The target, a MarR family protein, had this sequence: MDRLNAIFELRDMLREMERDIGLEDLRPAEKDVFQAAHTLTDEPGQMVQSDQIRRHPLVESLTQATFHRALKSLLELGFLERPDGARAKHYVVRQDLLLDS

The binder, a nanobody, started from this sequence: QVQLVESGGGVVQPGRSLRLSCAASGFTLRIGLTGWYRQAPGKQRELVASINGGGSPINYADSVKGRFTISRDNSKNTMYLQMNSLKPEDTAVYYCARLKNLRAEPTEENFYWGQGTQVTVSS

Co-folded model of the target and the binder:
Amino acid sequence: MDRLNAIFELRDMLREMERDIGLEDLRPAEKDVFQAAHTLTDEPGQMVQSDQIRRHPLVESLTQATFHRALKSLLELGFLERPDGARAKHYVVRQDLLLDS
Amino acid sequence: QVQLVESGGGVVQPGRSLRLSCAASGFTLRIGLTGWYRQAPGKQRELVASINGGGSPINYADSVKGRFTISRDNSKNTMYLQMNSLKPEDTAVYYCARLKNLRAEPTEENFYWGQGTQVTVSS
Repeated sequence: MDRLNAIFELRDMLREMERDIGLEDLRPAEKDVFQAAHTLTDEPGQMVQSDQIRRHPLVESLTQATFHRALKSLLELGFLERPDGARAKHYVVRQDLLLDS
Repeated sequence: QVQLVESGGGVVQPGRSLRLSCAASGFTLRIGLTGWYRQAPGKQRELVASINGGGSPINYADSVKGRFTISRDNSKNTMYLQMNSLKPEDTAVYYCARLKNLRAEPTEENFYWGQGTQVTVSS
């Protein structure tokens, strides 16, 4: 199997999936913050803290202002949600971002 | 394929209530922007109410504020419009609408539209 062909096929699939749920419309910082939060989530419904996300390699180089704007945007758009009980600085990554075709 | 199907329209007397439903398929209401628009005969479509992916209502038309409530049921991927204290001027075809991408201007060509459901408020 040609490894480049496999990589490019996977990239094409990922691009199509991102388009289907609107990830391609996110700003770069928003994608990085969302990816960091998702990577920190081991189980559906797991809470992650803003400090955990902030320390992720994808996010650590962002300014604090850019990081907070990205978090706010992700909440408003629906990619992240606050846990029940409105705990500050805690988020849950939405797991069902892609509806069945 | 994105689809939006409205239901719950009908003929009611002034002062009564009606609840519209919008069943969404091909996308999740939990992401992006969706809302209700209406169009009376001879008029342009106007925004009635909108809700963001996070579940917060973000706009109501001044003419419906305090009377209409937008909401959704995530388990059914369905958006609702509760219309209380209906007036004859609320008579219109009501459409649910989905902004095609996260950052598009909210112009008519940038929405997916449902087929519409008629609401008529008369004696």

The site took in an acidic stretch of the target (E24, D25 and E30), a largely hydrophobic patch from L75 to F79, and the chain's end from R94 to S101. Every structure and binding outcome here was computed, and none was measured.

Residues are numbered sequentially along each chain, not by an antibody scheme. All mutations were in the nanobody's binding loops, CDR1 to CDR3. Each step started from the best design so far, the parent sequence, and only improvements were carried forward.

## Step 1: positions 27 and 30

CDR1 received F to W at position 27 and R to K at position 30. The starting design had no reliable placement on the target, so the old contacts were unknown. Predicted binding stayed about level. These conservative mutations left the placement unresolved and were not kept.

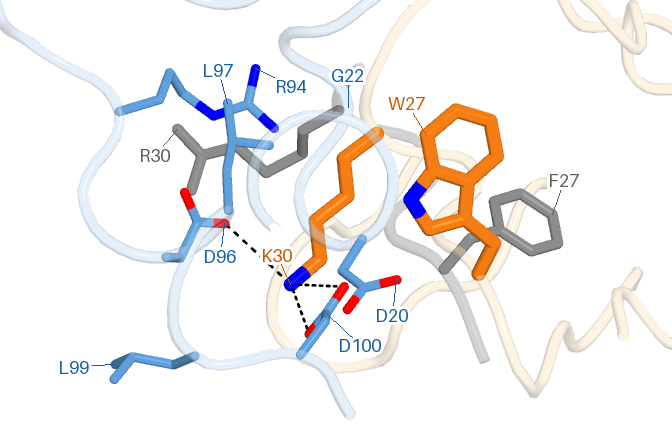
F to W at 27 and R to K at 30, with old side chains gray, new ones orange, and target residues including R94, D96 and L99 blue. Here and below, any dashes link polar atoms that lie close in one sampled model; the text counts only contacts that most of the models share.

## Step 2: position 102

The mutation was L to K at position 102, in CDR3, where the leucine's contacts were likewise unknown. The variant's computed affinity seemed lower than the parent sequence's. With neither design reliably placed, no contact could explain the drop.

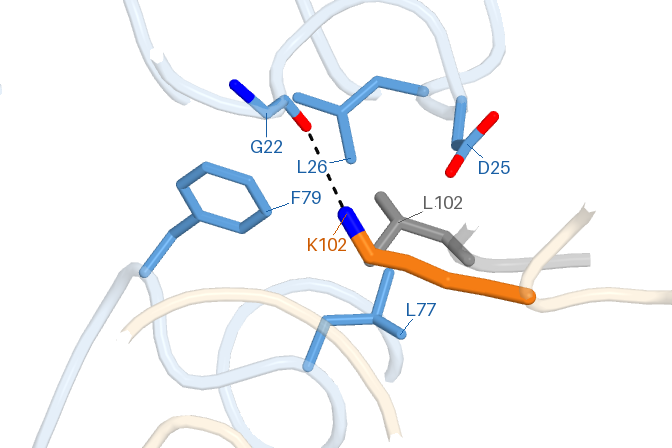
L to K at 102, with target D25, L26, L77 and F79.

## Step 3: position 101

Next came N to R at position 101, another CDR3 residue without assignable contacts. When assessed, the variant was predicted to bind far more strongly, and it became the parent sequence. A definite binding arrangement emerged, with R101 forming salt bridges to target E24 and D25 and resting against the latter. A long, positive side chain probably anchored the loop to this acidic stretch as neutral asparagine could not.

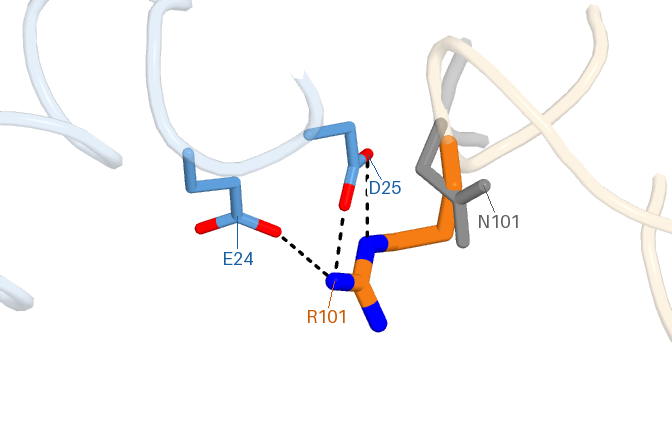
N to R at 101, with target E24 and D25.

## Step 4: positions 31 and 52

This step paired I to V at position 31 with N to G at position 52. In CDR1, I31 had lain against target G78, F79 and L97; in CDR2, N52 had met target E76. The pair produced weaker modelled binding. V31 retained only target F79, and G52 merely grazed target E76. Both smaller residues gave up packing, so either could have been responsible.

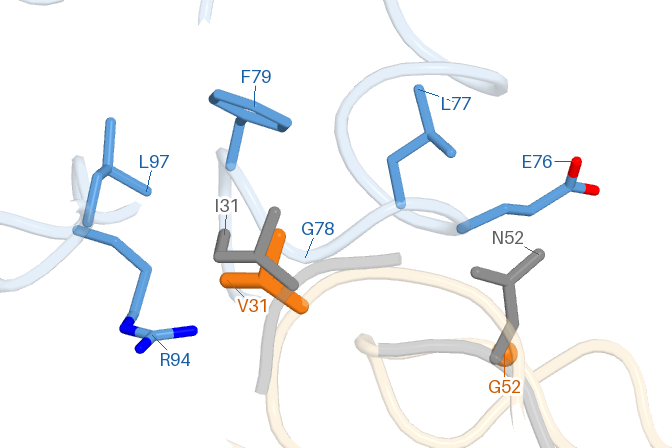
I to V at 31 and N to G at 52, with target E76, F79 and L97.

## Step 5: positions 30 and 53

The mutations were R to N at position 30 and G to F at position 53. R30 had formed a salt bridge with target E81 and leaned on target R94, also hydrogen-bonding to it through the binder's backbone. G53 had shared a backbone hydrogen bond with target E76. Predicted binding went down sharply, and no credible placement remained. Phenylalanine may have crowded CDR2's close approach, though it was not tested alone.

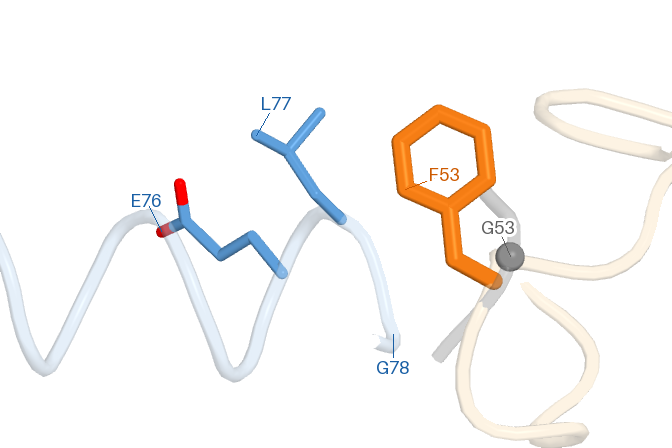
G to F at 53, with target E76, L77 and G78.

## Step 6: position 30

R to G at position 30 removed the side chain that had paired with target E81 and lain beside target R94. Computed affinity seemed about the same, and the parent sequence stood. G30 kept the backbone bond to target R94. Binder T28 gained hydrogen bonds to target L98, while binder P57 lost contact with target E76. The new bonds, and relief of repulsion between the arginines, may have offset the lost salt bridge.

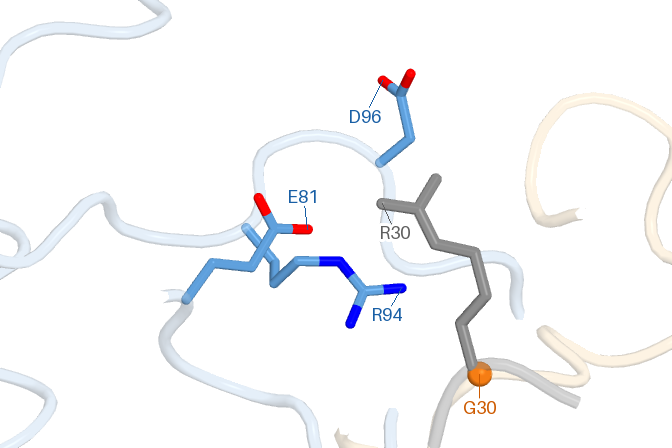
R to G at 30, with target E81, R94 and D96.

## Step 7: positions 30 and 32

R to G at position 30 was combined with G to F at position 32. R30 had contacted target E81 and R94, and G32 had bonded backbone to backbone with target L77. The variant was predicted to bind far less strongly than the parent sequence and could not be placed reliably. Since G30 alone had been tolerated, phenylalanine was the likely cause, perhaps by forcing the backbones apart.

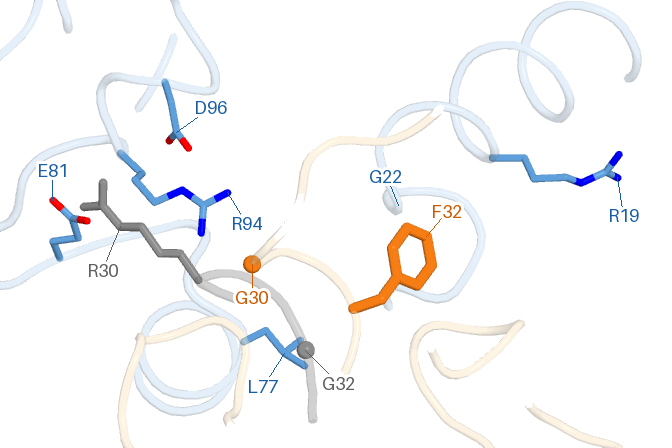
R to G at 30 and G to F at 32, with target L77, E81 and R94.

## Step 8: positions 54 and 101

G to N at position 54 accompanied R to Y at position 101. G54 had hydrogen-bonded to the backbone of target E76, and R101 had paired with target E24 and D25. The result was much weaker predicted binding, with no settled arrangement. Losing the positive charge was a plausible cause, but replacing the flexible glycine could also have mattered.

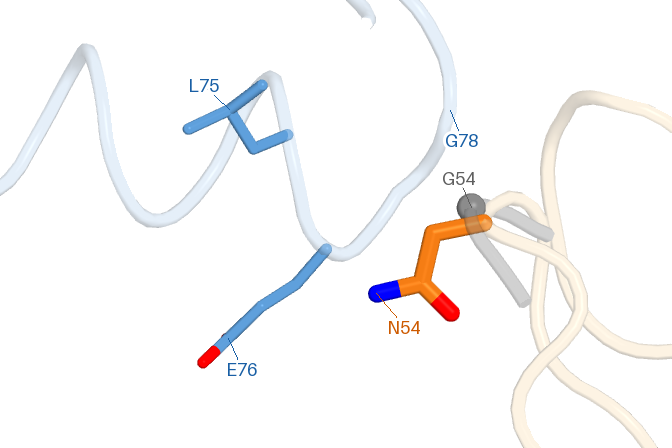
G to N at 54, with target L75, E76 and G78.

## Step 9: positions 102 and 103

CDR3 received L to Y at position 102 and R to L at position 103. L102 had nestled among target D25, L26, L77 and F79. R103 had formed a salt bridge with target E30, bonded to the backbone of target D25, and lain against target R27 despite their like charges. Modelled binding fell steeply, and the placement became uncertain. Tyrosine may have overfilled the leucine's niche, while leucine could not supply arginine's polar bonds.

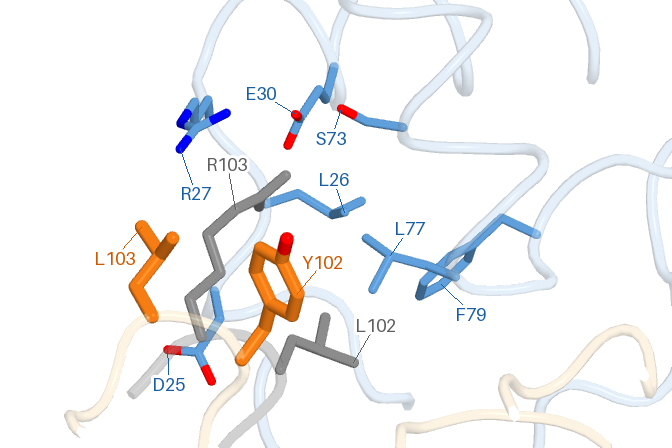
L to Y at 102 and R to L at 103, overlaid on the parent sequence's pose, with target D25, E30, L77 and F79.

## Step 10: position 101

R to D at position 101 reversed the charge that had paired with target E24 and D25. Computed affinity appeared far lower than the parent sequence's, with no dependable placement. Aspartate was probably repelled by those acids, supporting the charge explanation from step 3.

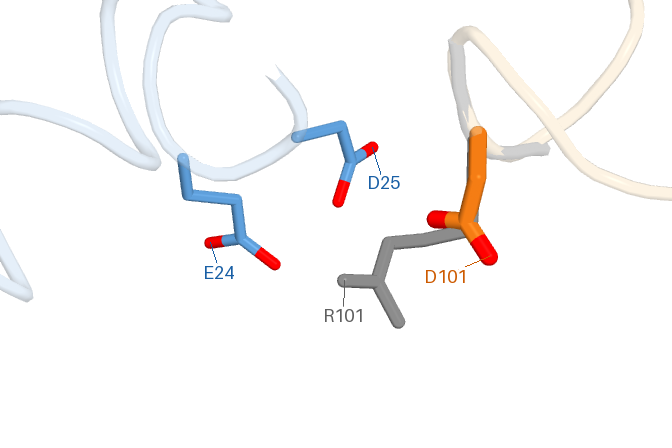
R to D at 101, with target E24 and D25.

## Step 11: positions 31 and 103

This step joined I to V at position 31 with R to T at position 103. I31 had touched target G78, F79 and L97, and R103 had engaged target D25, R27 and E30. The variant was predicted to bind much less strongly, and its contacts were unresolved. Placement had survived V31 in step 4, hinting that losing the arginine mattered more, although neither mutation was isolated.

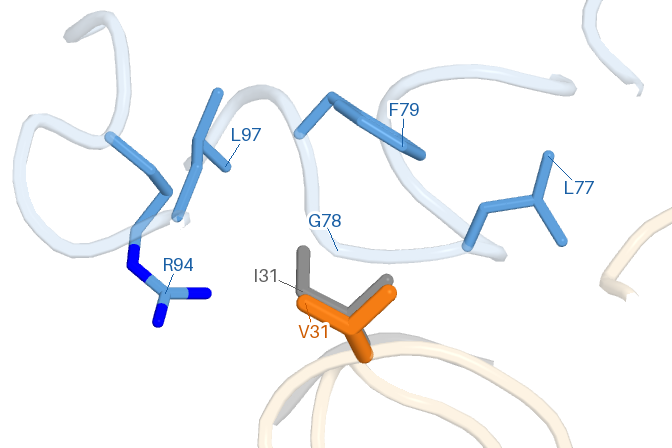
I to V at 31, overlaid on the parent sequence's pose, with target G78, F79 and L97.

## Step 12: positions 30 and 31

The mutations were R to H at position 30, which had faced target E81 and R94, and I to Y at position 31, which had faced target G78, F79 and L97. They produced far weaker computed binding and no trustworthy arrangement. Since R30 had been dispensable, a poor fit for tyrosine's rigid, polar-tipped ring seemed plausible, though histidine could have contributed.

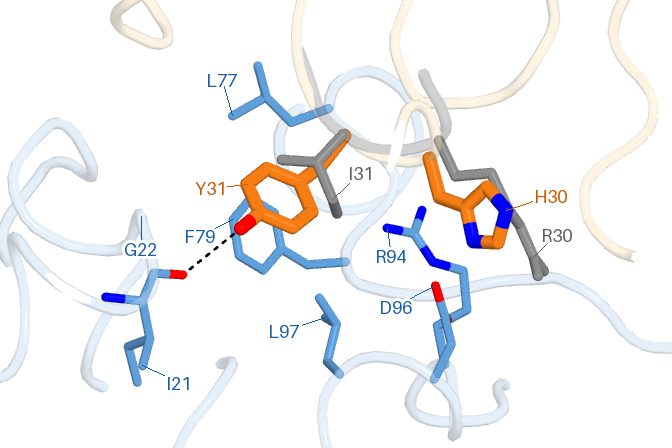
R to H at 30 and I to Y at 31, with target F79, R94 and L97.

## Step 13: position 103

R to W at position 103 replaced the residue that had reached target D25, R27 and E30. Predicted binding dropped greatly, and the nanobody lost its defined placement. Aromatic bulk apparently could not stand in for arginine's salt bridge and hydrogen bond.

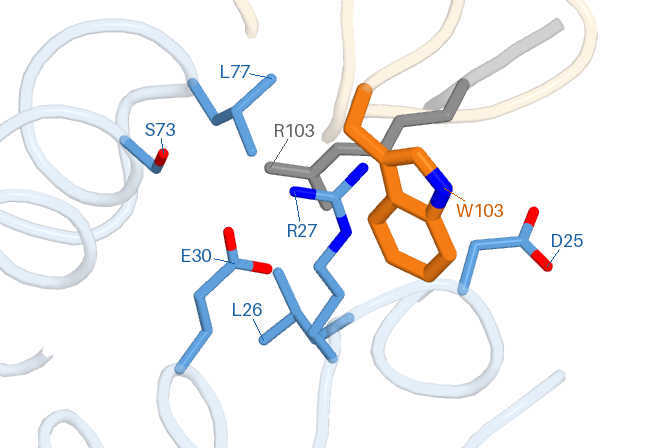
R to W at 103, with target D25, R27 and E30.

## Step 14: positions 30 and 54

R to Q at position 30 came with G to H at position 54. R30 had contacted target E81 and R94, and G54 the backbone of target E76. Modelled affinity seemed lower than the parent sequence's. Q30 touched and hydrogen-bonded to target R94 but made no salt bridge. H54 kept the backbone bond and rested on target E76, which binder P57 no longer touched. CDR2 may have shifted unfavorably, but the contacts gave no clear explanation.

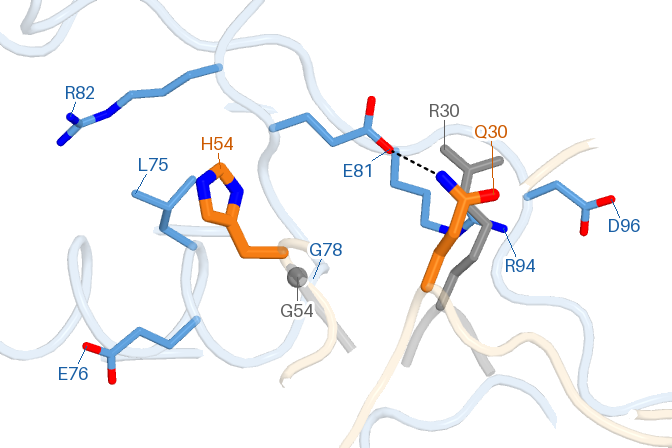
R to Q at 30 and G to H at 54, with target E76, E81 and R94.

## Step 15: position 28

The mutation was T to E at position 28, in CDR1, where threonine had rested against target L99. The variant was expected to bind less strongly than the parent sequence. E28 lost that contact and sat near target D96, probably trading useful packing for repulsion between acids.

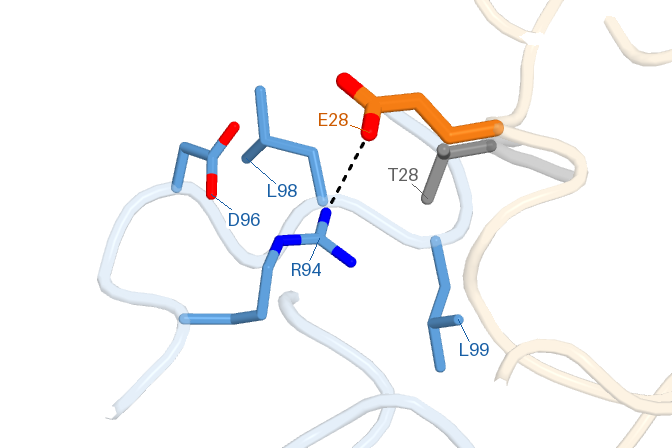
T to E at 28, with target D96, L98 and L99.

## Step 16: position 32

G to W at position 32 changed the residue whose backbone had bonded to that of target L77. It produced much weaker predicted binding, without a reliable placement. As in step 7, there was probably no room for a ring where the backbones met.

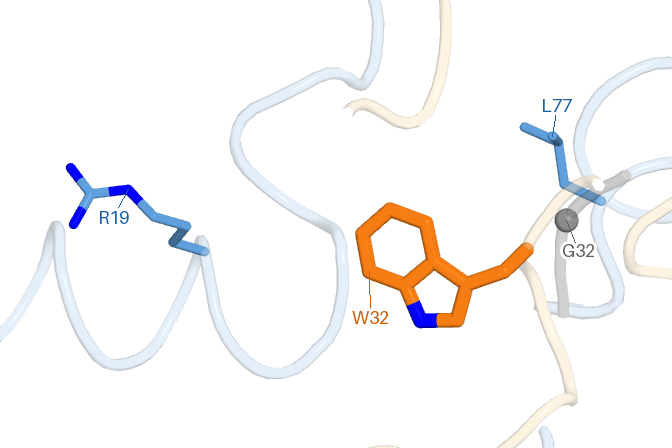
G to W at 32, with target R19 and L77.

## Step 17: positions 30 and 102

R to P at position 30 was paired with L to K at position 102. R30 had met target E81 and R94, while L102 had sat among target D25, L26, L77 and F79. Computed binding went down steeply, leaving no clear arrangement. Lysine may have put a charge in a mostly hydrophobic niche, consistent with step 2, and proline may have distorted CDR1.

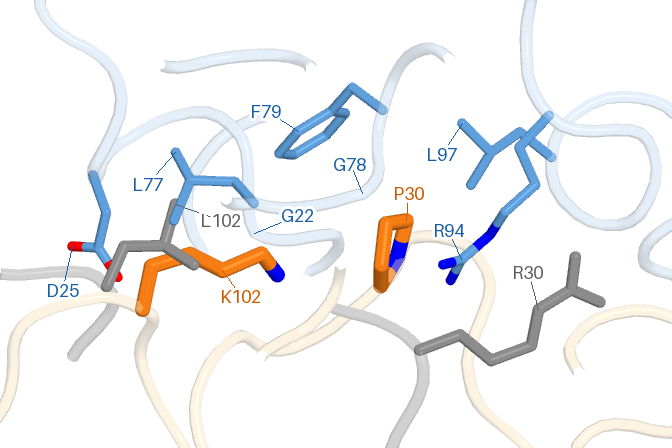
R to P at 30 and L to K at 102, with target D25, L77, F79 and R94.

## Step 18: positions 30 and 31

This step combined R to G at position 30 with I to M at position 31. R30 had engaged target E81 and R94, and I31 had touched target G78, F79 and L97. Predicted affinity was far higher, and the variant became the parent sequence.

M31 lay against target F79, L97, L98 and L99, while G30 kept the backbone bond to target R94. Binder V2, G26 and T28 gained contacts with target D100, S101 and D96, respectively. Binder P57 lost target E76, and binder R101 lost its salt bridge to target E24. Because G30 alone had changed little, methionine likely drove the gain, at least alongside glycine. Its longer, flexible chain seemed to suit the target's run of leucines.

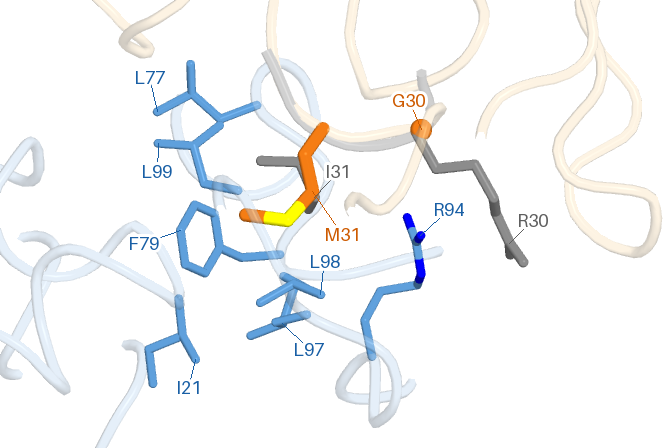
R to G at 30 and I to M at 31, with target F79, R94, L97, L98 and L99.

## Step 19: positions 52 and 54

CDR2 received N to R at position 52 and G to A at position 54. N52 had rested on target E76, and G54 had bonded to the backbones of target L75 and E76. The variant was predicted to bind far less strongly than the new parent sequence and had no convincing placement. Either larger side chain could have disrupted this closely fitted turn.

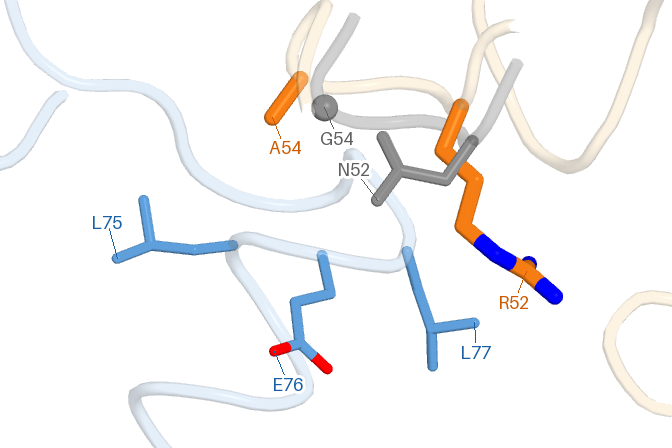
N to R at 52 and G to A at 54, with target L75, E76 and L77.

## The resulting design

The best design came from step 18 and had this sequence: QVQLVESGGGVVQPGRSLRLSCAASGFTLGMGLTGWYRQAPGKQRELVASINGGGSPINYADSVKGRFTISRDNSKNTMYLQMNSLKPEDTAVYYCARLKRLRAEPTEENFYWGQGTQVTVSS

It carried R to G at position 30, I to M at position 31 and N to R at position 101. Its predicted binding was far better than the starting design's, with moderate confidence in the modelled interface.

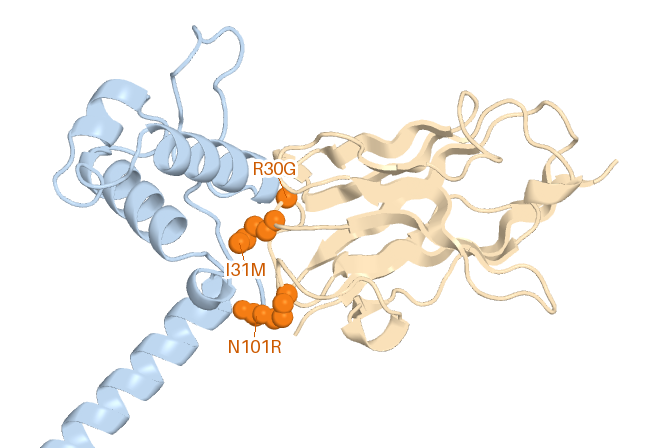
The whole final complex, with the target pale blue, the binder pale orange and side chains that differ from the start as orange spheres.

## What the predictions favored

In CDR3, the predictions favored a leucine between two arginines. Binder R101 and R103 paired with target D25 and E30, respectively, while binder L102 fitted against target L77 and F79. In CDR1, they favored flexible, hydrophobic methionine at 31, reaching target F79 and L97 to L99, beside a position 30 that needed no side chain. Small, polar T28 supplied hydrogen bonds to the target's backbone. Binder glycines 32, 53 and 54 bonded to the backbone of target L75 to L77, with binder N52 packed alongside.

The clearest things to avoid were acids at binder positions 28 and 101, lysine at 102, loss of arginine at 103, and aromatic rings at 32. Valine or tyrosine at 31 and replacements at 52 to 54 also fared poorly in the predictions, though only ever in company with a second mutation.